The target is a peptidase S26 domain-containing protein from an oomycete, and the sequence used here may be a single domain of it. The binding site is made mostly of loops and strands, and mixes exposed hydrophobic side chains with charged ones.

Target sequence: MAGRPTFVRNAALLLGWTFTVKHNVCDFIYGVGRSMEPVIPDGSVAVIDRLTPHWRAYQRGDVVLLRSPTRKDGSFVIKRILAMEGDTVELQPRFDQSRADRVVVPKGHLWVEGDNATMSVDSRHIGAVPAALMEGRVQAIAWPLERMGRIR

Starting 70-residue minibinder: MSKEEEKRIIEKGREAIKNGDWYLLHEVGSRLMYAKQRGELTPELKKILKEMRKNYPEYMDKNQPLLFED

Predicted structure:
């Protein structure tokens, strides 16, 4: 079978590279919500680092952007990783349980929680989430100016 | 796992399928994952897991991948 024309191959490679860079370098996210207050105030614009997950495994304490497993609209949420594969964690009681269940975070999963417990629905309620849902690490606040800076 | 907890998980799984409730799908899926880790997946729990995957295959494969690895 004859090869494709060079300009078509190069255009396809460029489009693939451009898509990869956009999804693997960094981004800005508005509409953070209240679940990470006070560290990330509601209405903030956050800087998302999509490059680090390709070079470094996620770690406990990382603030991450992930696709919500519970929302049909494909919305993103920002949470903090508090436990990782193999850690024992406490899942809130549900389904006729009288007390919280002690569970082990499964392989390929992360346990995520919002810093503002009263405004966060997270792993405490729904269990561990697949690491594949992670879209990047939150590095900094870019807006508002009085909160601009690296995330702690 | 108690028989009462098993019955409730199955009921909630069917409710989630009927209503398309992704929150409840994830909650039930997490409980099934932990039961799988403990070797406590009964035939009835495996049945509801198959029903969830049949009705929402792309969702379950993306959000609950280890449930379907043997």
């Amino acid at each position: 079978m004859a090869g494709r024309p060079t300009f078509v191959r190069n255009a396809a490679l460029l489009l693939g590279w451009t898509f990869t860079v956009k999804h693997n370098v960094c981004d800005f996210i508005y509409g953070v919500g209240r679940s990470m207050e006070p560290v990330i105030p509601d209405g903030s614009v956050a800087v998302i680092d999509r490059l680090t997950p390709h070079w470094r495994a996620y770690q406990r304490g990382d603030v991450v952007l992930l696709r919500s497993p519970t929302r049909k609209d494909g919305s993103f949420v920002i949470k903090r990783i508090l436990a990782m594969e193999g850690d024992t964690v406490e899942l809130q009681p549900r389904f006729d349980q009288s007390r919280a269940d002690r569970v082990v975070v499964p392989k390929g999963h992360l346990w995520v929680e919002g810093d503002n417990a009263t405004m966060s629905v997270d792993s405490r309620h729904i269990g561990a989430v697949p690491a594949a849902l992670m879209e990047g690490r939150v590095q900094a606040i870019a807006w508002p100016l009085e909160r601009m800076g690296r995330i702690r | 796992m108690s028989k009462e907890e098993e019955k409730r998980i199955i009921e909630k799984g069917r409710e989630a399928i009927k209503n398309g409730d992704w929150y409840l799908l994830h909650e039930v899926g997490s409980r099934l994952m932990y039961a799988k880790q403990r070797g406590e997946l009964t035939p009835e729990l495996k049945k509801i897991l198959k029903e969830m995957r049949k009705n929402y295959p792309e969702y379950m494969d993306k959000n609950q991948p280890l449930l379907f690895e043997d």

The binder's second helix supplies most of the interface, running from the target's P69–K72 loop past I126 to the strand around V103. Its first helix meets target F95 and D96, while its fourth helix and tail lie near target P69 and H109. All structures and binding effects here are computed rather than measured, and may be mistaken. Each design is made from, and compared with, the best so far, called the incumbent.

What does S30D do to the starting design?

Prediction: It underperforms badly in silico. Binder S30, in the second helix, hydrogen-bonds to the backbone of target I126, and with aspartate the binder cannot be placed reliably. A larger, negatively charged group probably fits poorly so close to that backbone.

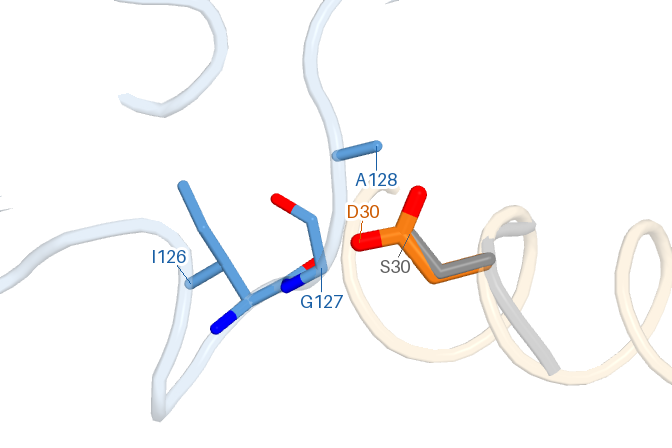
S30D laid onto the earlier pose, with the old side chain gray, the new one orange and target I126, G127 and A128 blue. Here and below, any dashes link polar atoms that lie close in one sampled model; the text goes by what most predictions agree on, which may be fewer bonds.

How does E5R+W22Y compare with the starting design?

Prediction: The pair outperforms it in silico and becomes the incumbent. In the first helix, R5 keeps the glutamate's hydrogen bond to target Q97 and adds salt bridges to target D96 and D101, a plausible charge match. In the second helix, Y22 still rests against target T70 and K72 but lacks the tryptophan's contact with R71. Neither substitution can be credited separately.

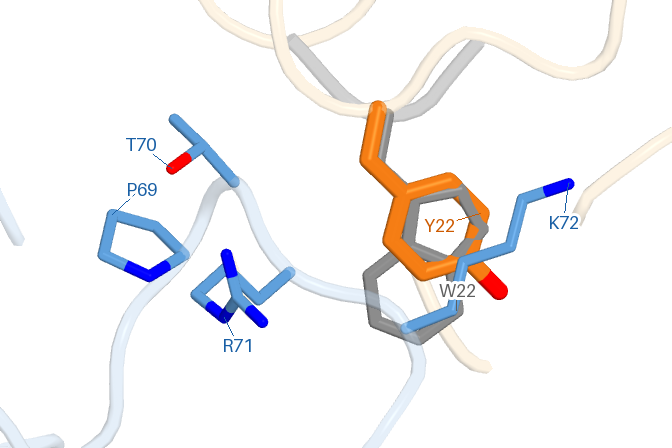
W22Y beside target P69, T70, R71 and K72.

What follows from R5S+M60L+L66Y?

Prediction: This design outperforms the incumbent in silico, and all three substitutions carry forward. S5 gives up the arginine's salt bridges and only grazes target F95 and Q97, so those bridges appear dispensable. Binder position 60, in the fourth helix, has no persistent target contact before or after. In the tail, Y66 retains the leucine's contacts with target P106 and H109, though not K107. An aromatic side chain may suit those two rings, but the contacts do not clearly explain the gain.

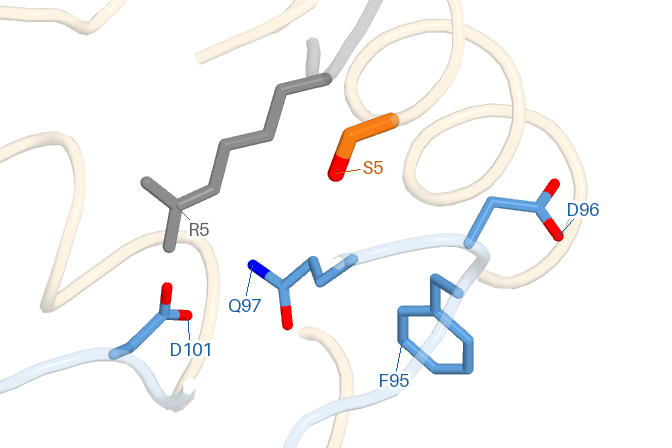
R5S with target F95, D96, Q97 and D101.

How does Y34M fare?

Prediction: In silico it underperforms by a wide margin. The incumbent's Y34, in the second helix, lies across target D101, R102 and V103, and the methionine design finds no dependable binding arrangement. A flexible chain may be unable to replace the broad ring and its hydroxyl.

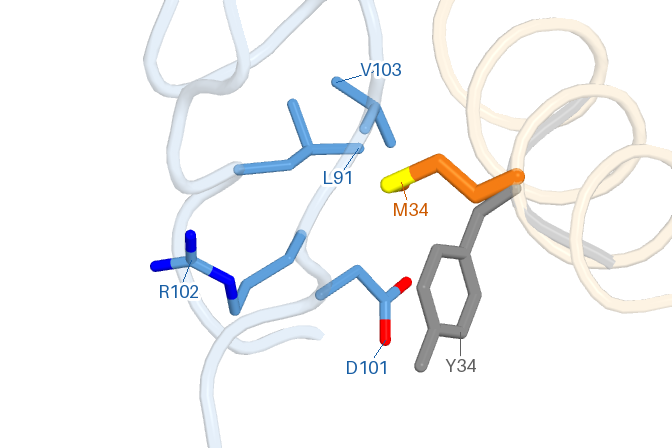
Y34M superimposed on the earlier pose, near target L91, D101, R102 and V103.

What about K12M+Y34R?

Prediction: The design strongly underperforms in silico. It replaces both K12, which leans on target F95 from the first helix, and the ring at binder position 34, and its placement becomes uncertain. Arginine might seem a partner for target D101, but like methionine it lacks an aromatic face. That is a likely cause, although K12M may contribute.

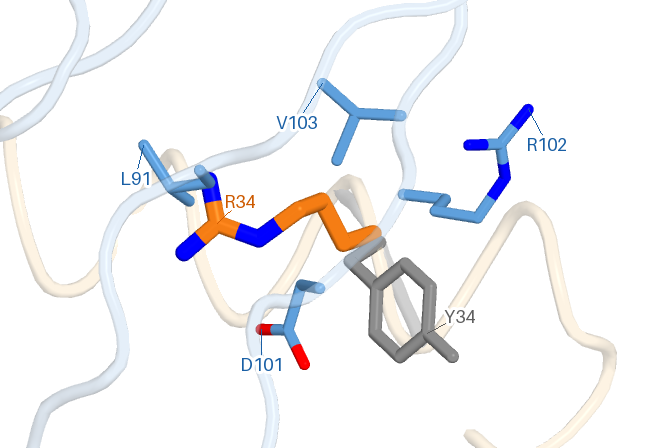
Y34R laid onto the earlier pose, with target L91, D101, R102 and V103.

Where does G20F+N63V+Y66Q stand?

Prediction: It underperforms heavily in silico. In the incumbent, the backbone of loop residue G20 hydrogen-bonds to target K72. Binder N63 bonds through its backbone to target H109 and touches P130, and binder Y66 covers target P106 and H109. No trustworthy complex emerges after the substitutions. Replacing glycine could strain the loop and valine could disturb the fourth helix, but the causes cannot be separated.

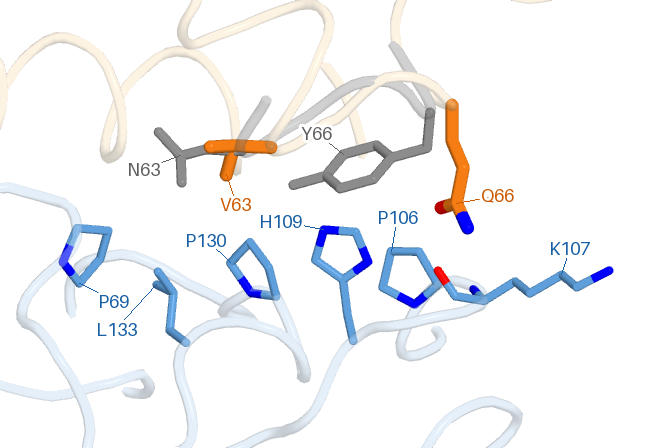
N63V and Y66Q on the earlier pose, among target P69, P106, K107, H109, P130 and L133.

What is the effect of Y23I?

Prediction: This single substitution greatly underperforms in silico. Near the start of the second helix, Y23 reaches target V121 and I126, whereas isoleucine contacts T70 instead. The shorter, branched side chain seems unable to span the distance to that hydrophobic patch.

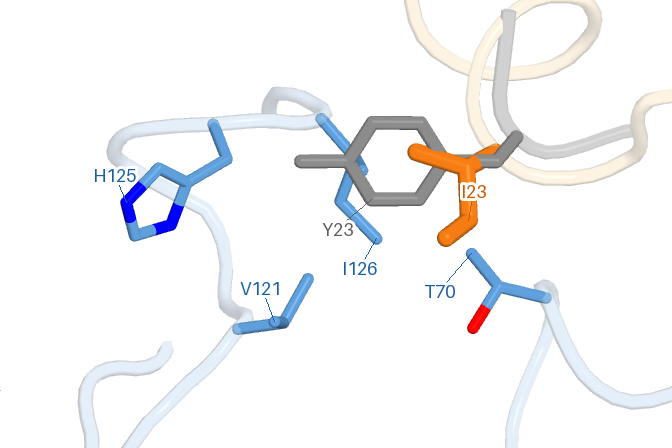
Y23I with target T70, V121, H125 and I126.

How does K12V+Y59F compare?

Prediction: It underperforms the incumbent in silico, and by a lot. V12 preserves the contact with target F95. In the fourth helix, Y59 both rests on target P69 and hydrogen-bonds to its backbone, while phenylalanine loses the bond and hardly meets the proline. The missing hydroxyl is the more visible suspect, though it is not tested alone.

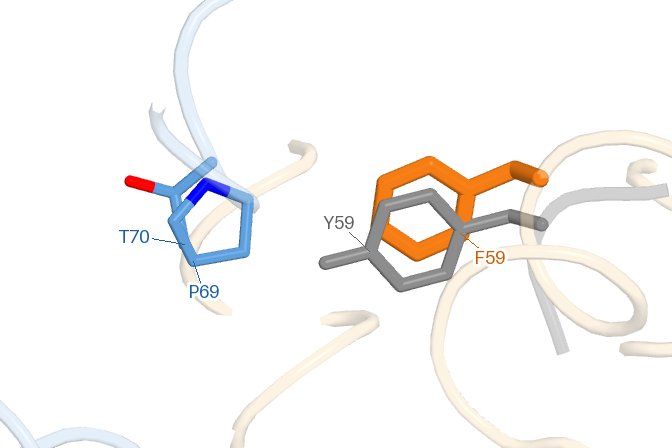
Y59F next to target P69 and T70.

What happens with Y22F+Y59W+P65A?

Prediction: Together they underperform sharply in silico. F22 keeps target K72 but loses T70, W59 only brushes target P69 and makes no bond to its backbone, and A65 in the tail loses the proline's contact with target H109. Any of these could matter. Neither replacement ring tried at binder position 59 reproduces the tyrosine's interactions.

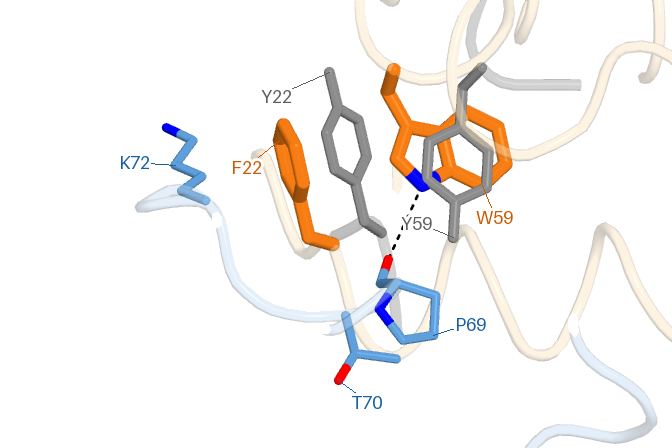
Y22F and Y59W around target P69, T70 and K72.

What does I9K+L24A bring?

Prediction: The result underperforms severely in silico. In the first helix, K9 trades the isoleucine's contact with target F95 for a salt bridge to D96. In the second, A24 loses the leucine's faint touch on target F95. The new bridge apparently fails to repay the lost hydrophobic packing, which may include packing between the binder's own helices.

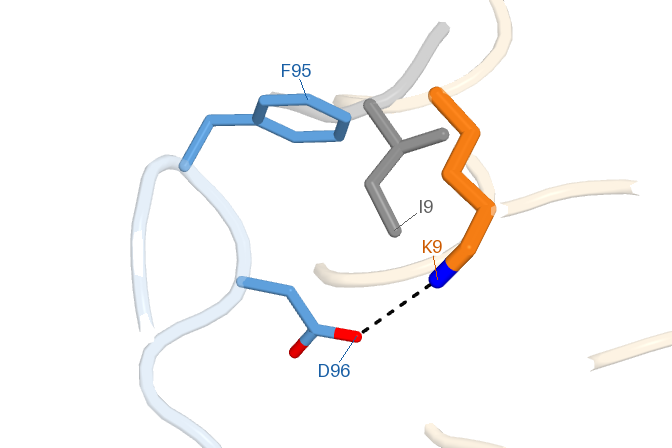
I9K beside target F95 and D96.

How does Y34F+P65N+Y66F turn out?

Prediction: By a large margin, it underperforms in silico. The design removes the hydroxyls from Y34, which lies on target D101–V103, and Y66, which lies on target P106 and H109. It also replaces the proline touching target H109. With no reliable model of the complex, the new contacts are unknown and no one substitution can be blamed.

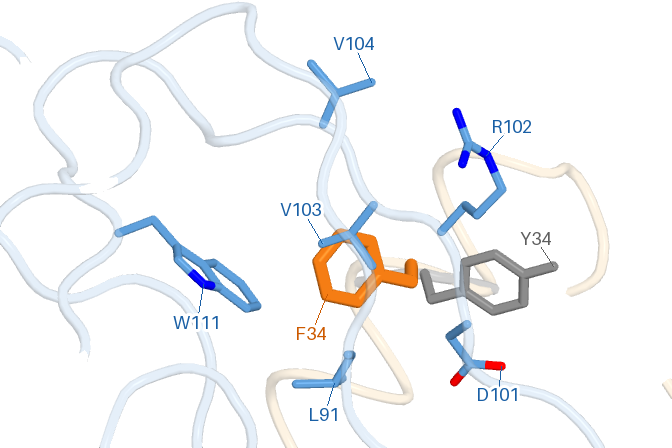
Y34F overlaid on the earlier pose, with target L91, D101–V104 and W111.

And what does Y66F do alone?

Prediction: It underperforms in silico, though less than the triple substitution. The ring leaves target P106 and H109 for K107, suggesting that the hydroxyl helps position it. The deeper loss in the previous design therefore probably involves Y34F, P65N or both.

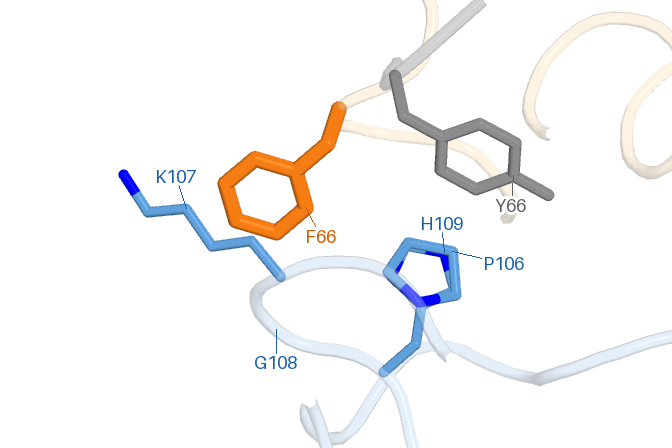
Y66F along target P106, K107, G108 and H109.

What comes of the charge reversal E27R?

Prediction: It outperforms in silico and becomes the incumbent. In the second helix, E27 forms a salt bridge with target R94 and touches F95, whereas arginine lies against target H125 and I126. Its long side chain may gain more from this surface than an exposed salt bridge provides, even though binder R8 also loses contacts with target F95 and D96.

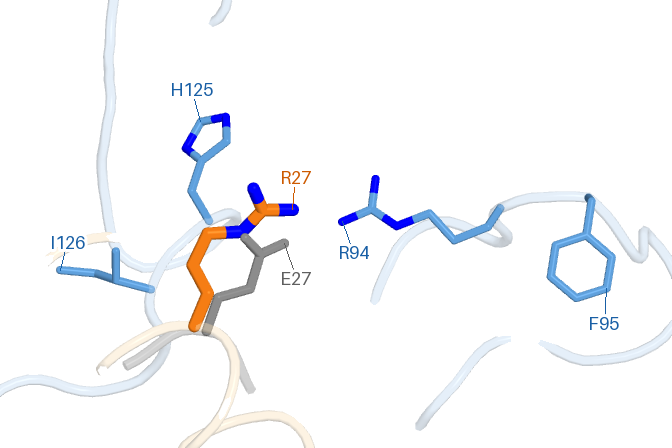
E27R among target R94, F95, H125 and I126.

What does H26F change?

Prediction: The design outperforms the incumbent in silico and takes its place. F26, in the second helix, keeps the histidine's contacts with target P69, T70 and I126 and adds V129. This largely nonpolar patch plausibly prefers a nonpolar ring. The binder also shifts, with S5 and R8 gaining hydrogen bonds to target D96 and the F95 backbone respectively, so the benefit may not be wholly local.

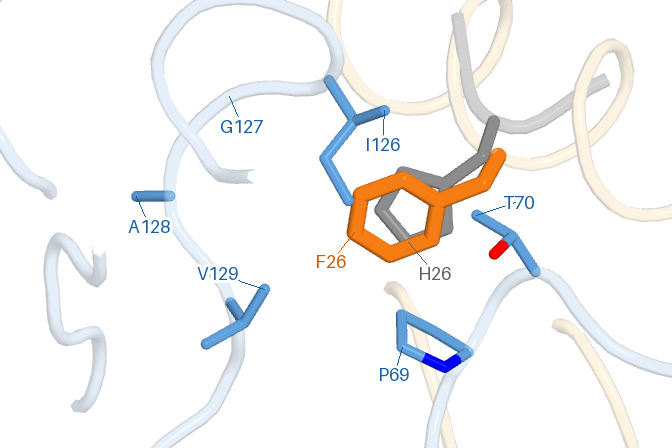
H26F with target P69, T70 and I126–V129.

How does Y22G+R27Y+P65I fare?

Prediction: In silico, it underperforms drastically. The incumbent's Y22 meets target T70 and K72, its R27 touches target F95 and I126 and bonds to the H125 backbone, and its P65 now sits against target P130. Replacing all three leaves no credible placement. Glycine removes a contact surface and may loosen the helix, but the other substitutions could also be responsible.

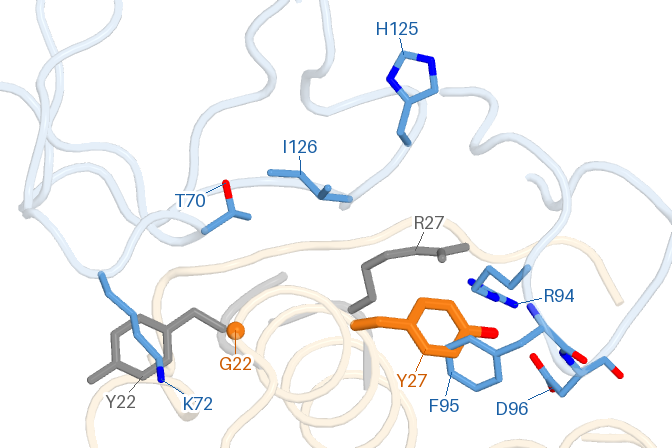
R27Y and Y22G laid onto the earlier pose, near target T70, K72, R94–D96, H125 and I126.

What is the outcome of R31Q?

Prediction: Glutamine underperforms arginine in silico. From the second helix, R31 stretches along target R94, F95 and D96 and forms a salt bridge with D96, while Q31 only skims that region. Removing a positive charge near target R94 seems not to compensate for the lost packing and bridge.

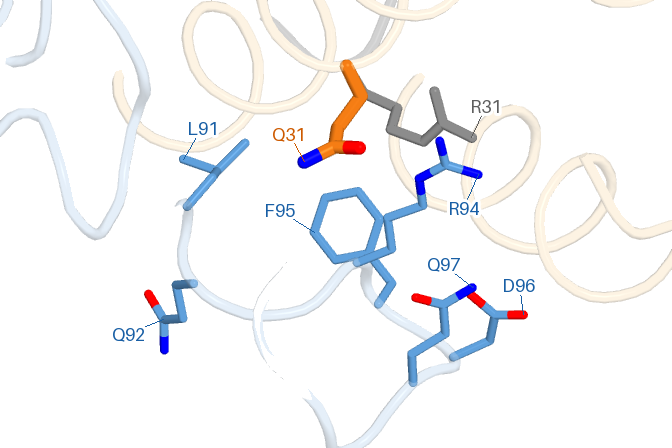
R31Q facing target L91, Q92 and R94–Q97.

How does R38H compare?

Prediction: It underperforms the incumbent in silico. Toward the end of the second helix, R38 pairs with target D101 and hydrogen-bonds to the R102 backbone, despite lying near target R94. Histidine makes no lasting contact, probably because it is shorter and mostly uncharged.

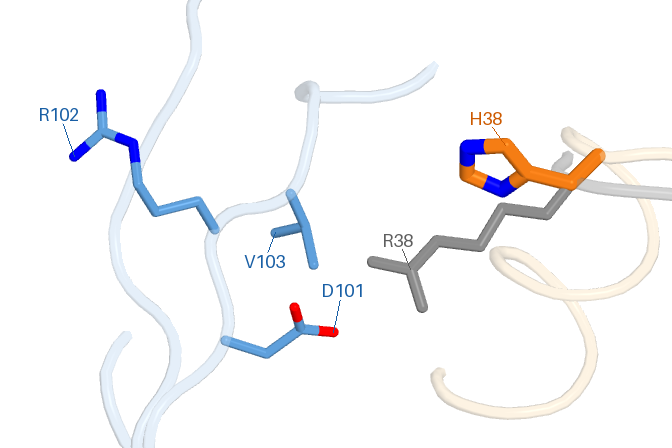
R38H near target D101, R102 and V103.

The best design overall is the incumbent established by H26F. It carries E5S+W22Y+H26F+E27R+M60L+L66Y, far outperforms the starting design in silico, and has a confidently predicted interface.

Final sequence: MSKESEKRIIEKGREAIKNGDYYLLFRVGSRLMYAKQRGELTPELKKILKEMRKNYPEYLDKNQPYLFED

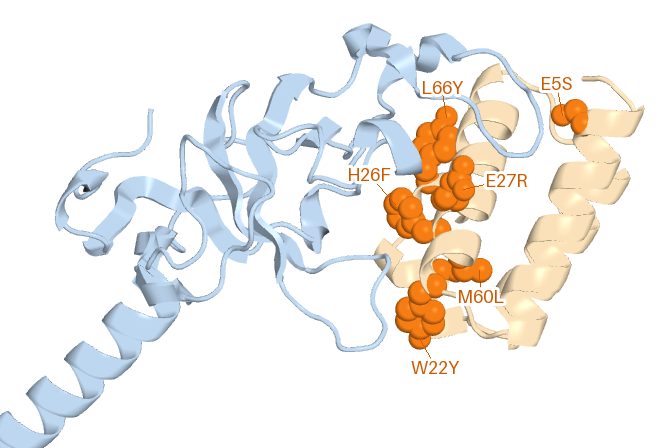
The whole final complex, with the target pale blue, the binder pale orange and side chains that differ from the start as orange spheres.

For this target, the predictions favor a central binder helix with aromatic side chains on the hydrophobic patches. Binder Y23 reaches target V121 and I126, F26 sits among target P69, I126 and V129, and Y34 covers target L91, V103 and P106 while bonding to the A128 backbone. Between these rings, a small serine at binder position 30 suits the close approach to the target's I126 backbone. Arginine is favored at binder positions 27, 31 and 38, where it reaches the target's H125 backbone, D96 and D101 respectively.

Around that helix, the favored design surrounds target F95 with binder R8, I9, K12 and V28. It also places tyrosines at binder positions 22, 59 and 66, against target T70 and K72, P69, and P106 respectively, although only Y66 is tested alone. The predictions argue against aspartate at binder position 30, nonaromatic replacements at 23 and 34, shorter neutral residues at 31 and 38, and removing the hydroxyl at 66 or, less certainly, at 59.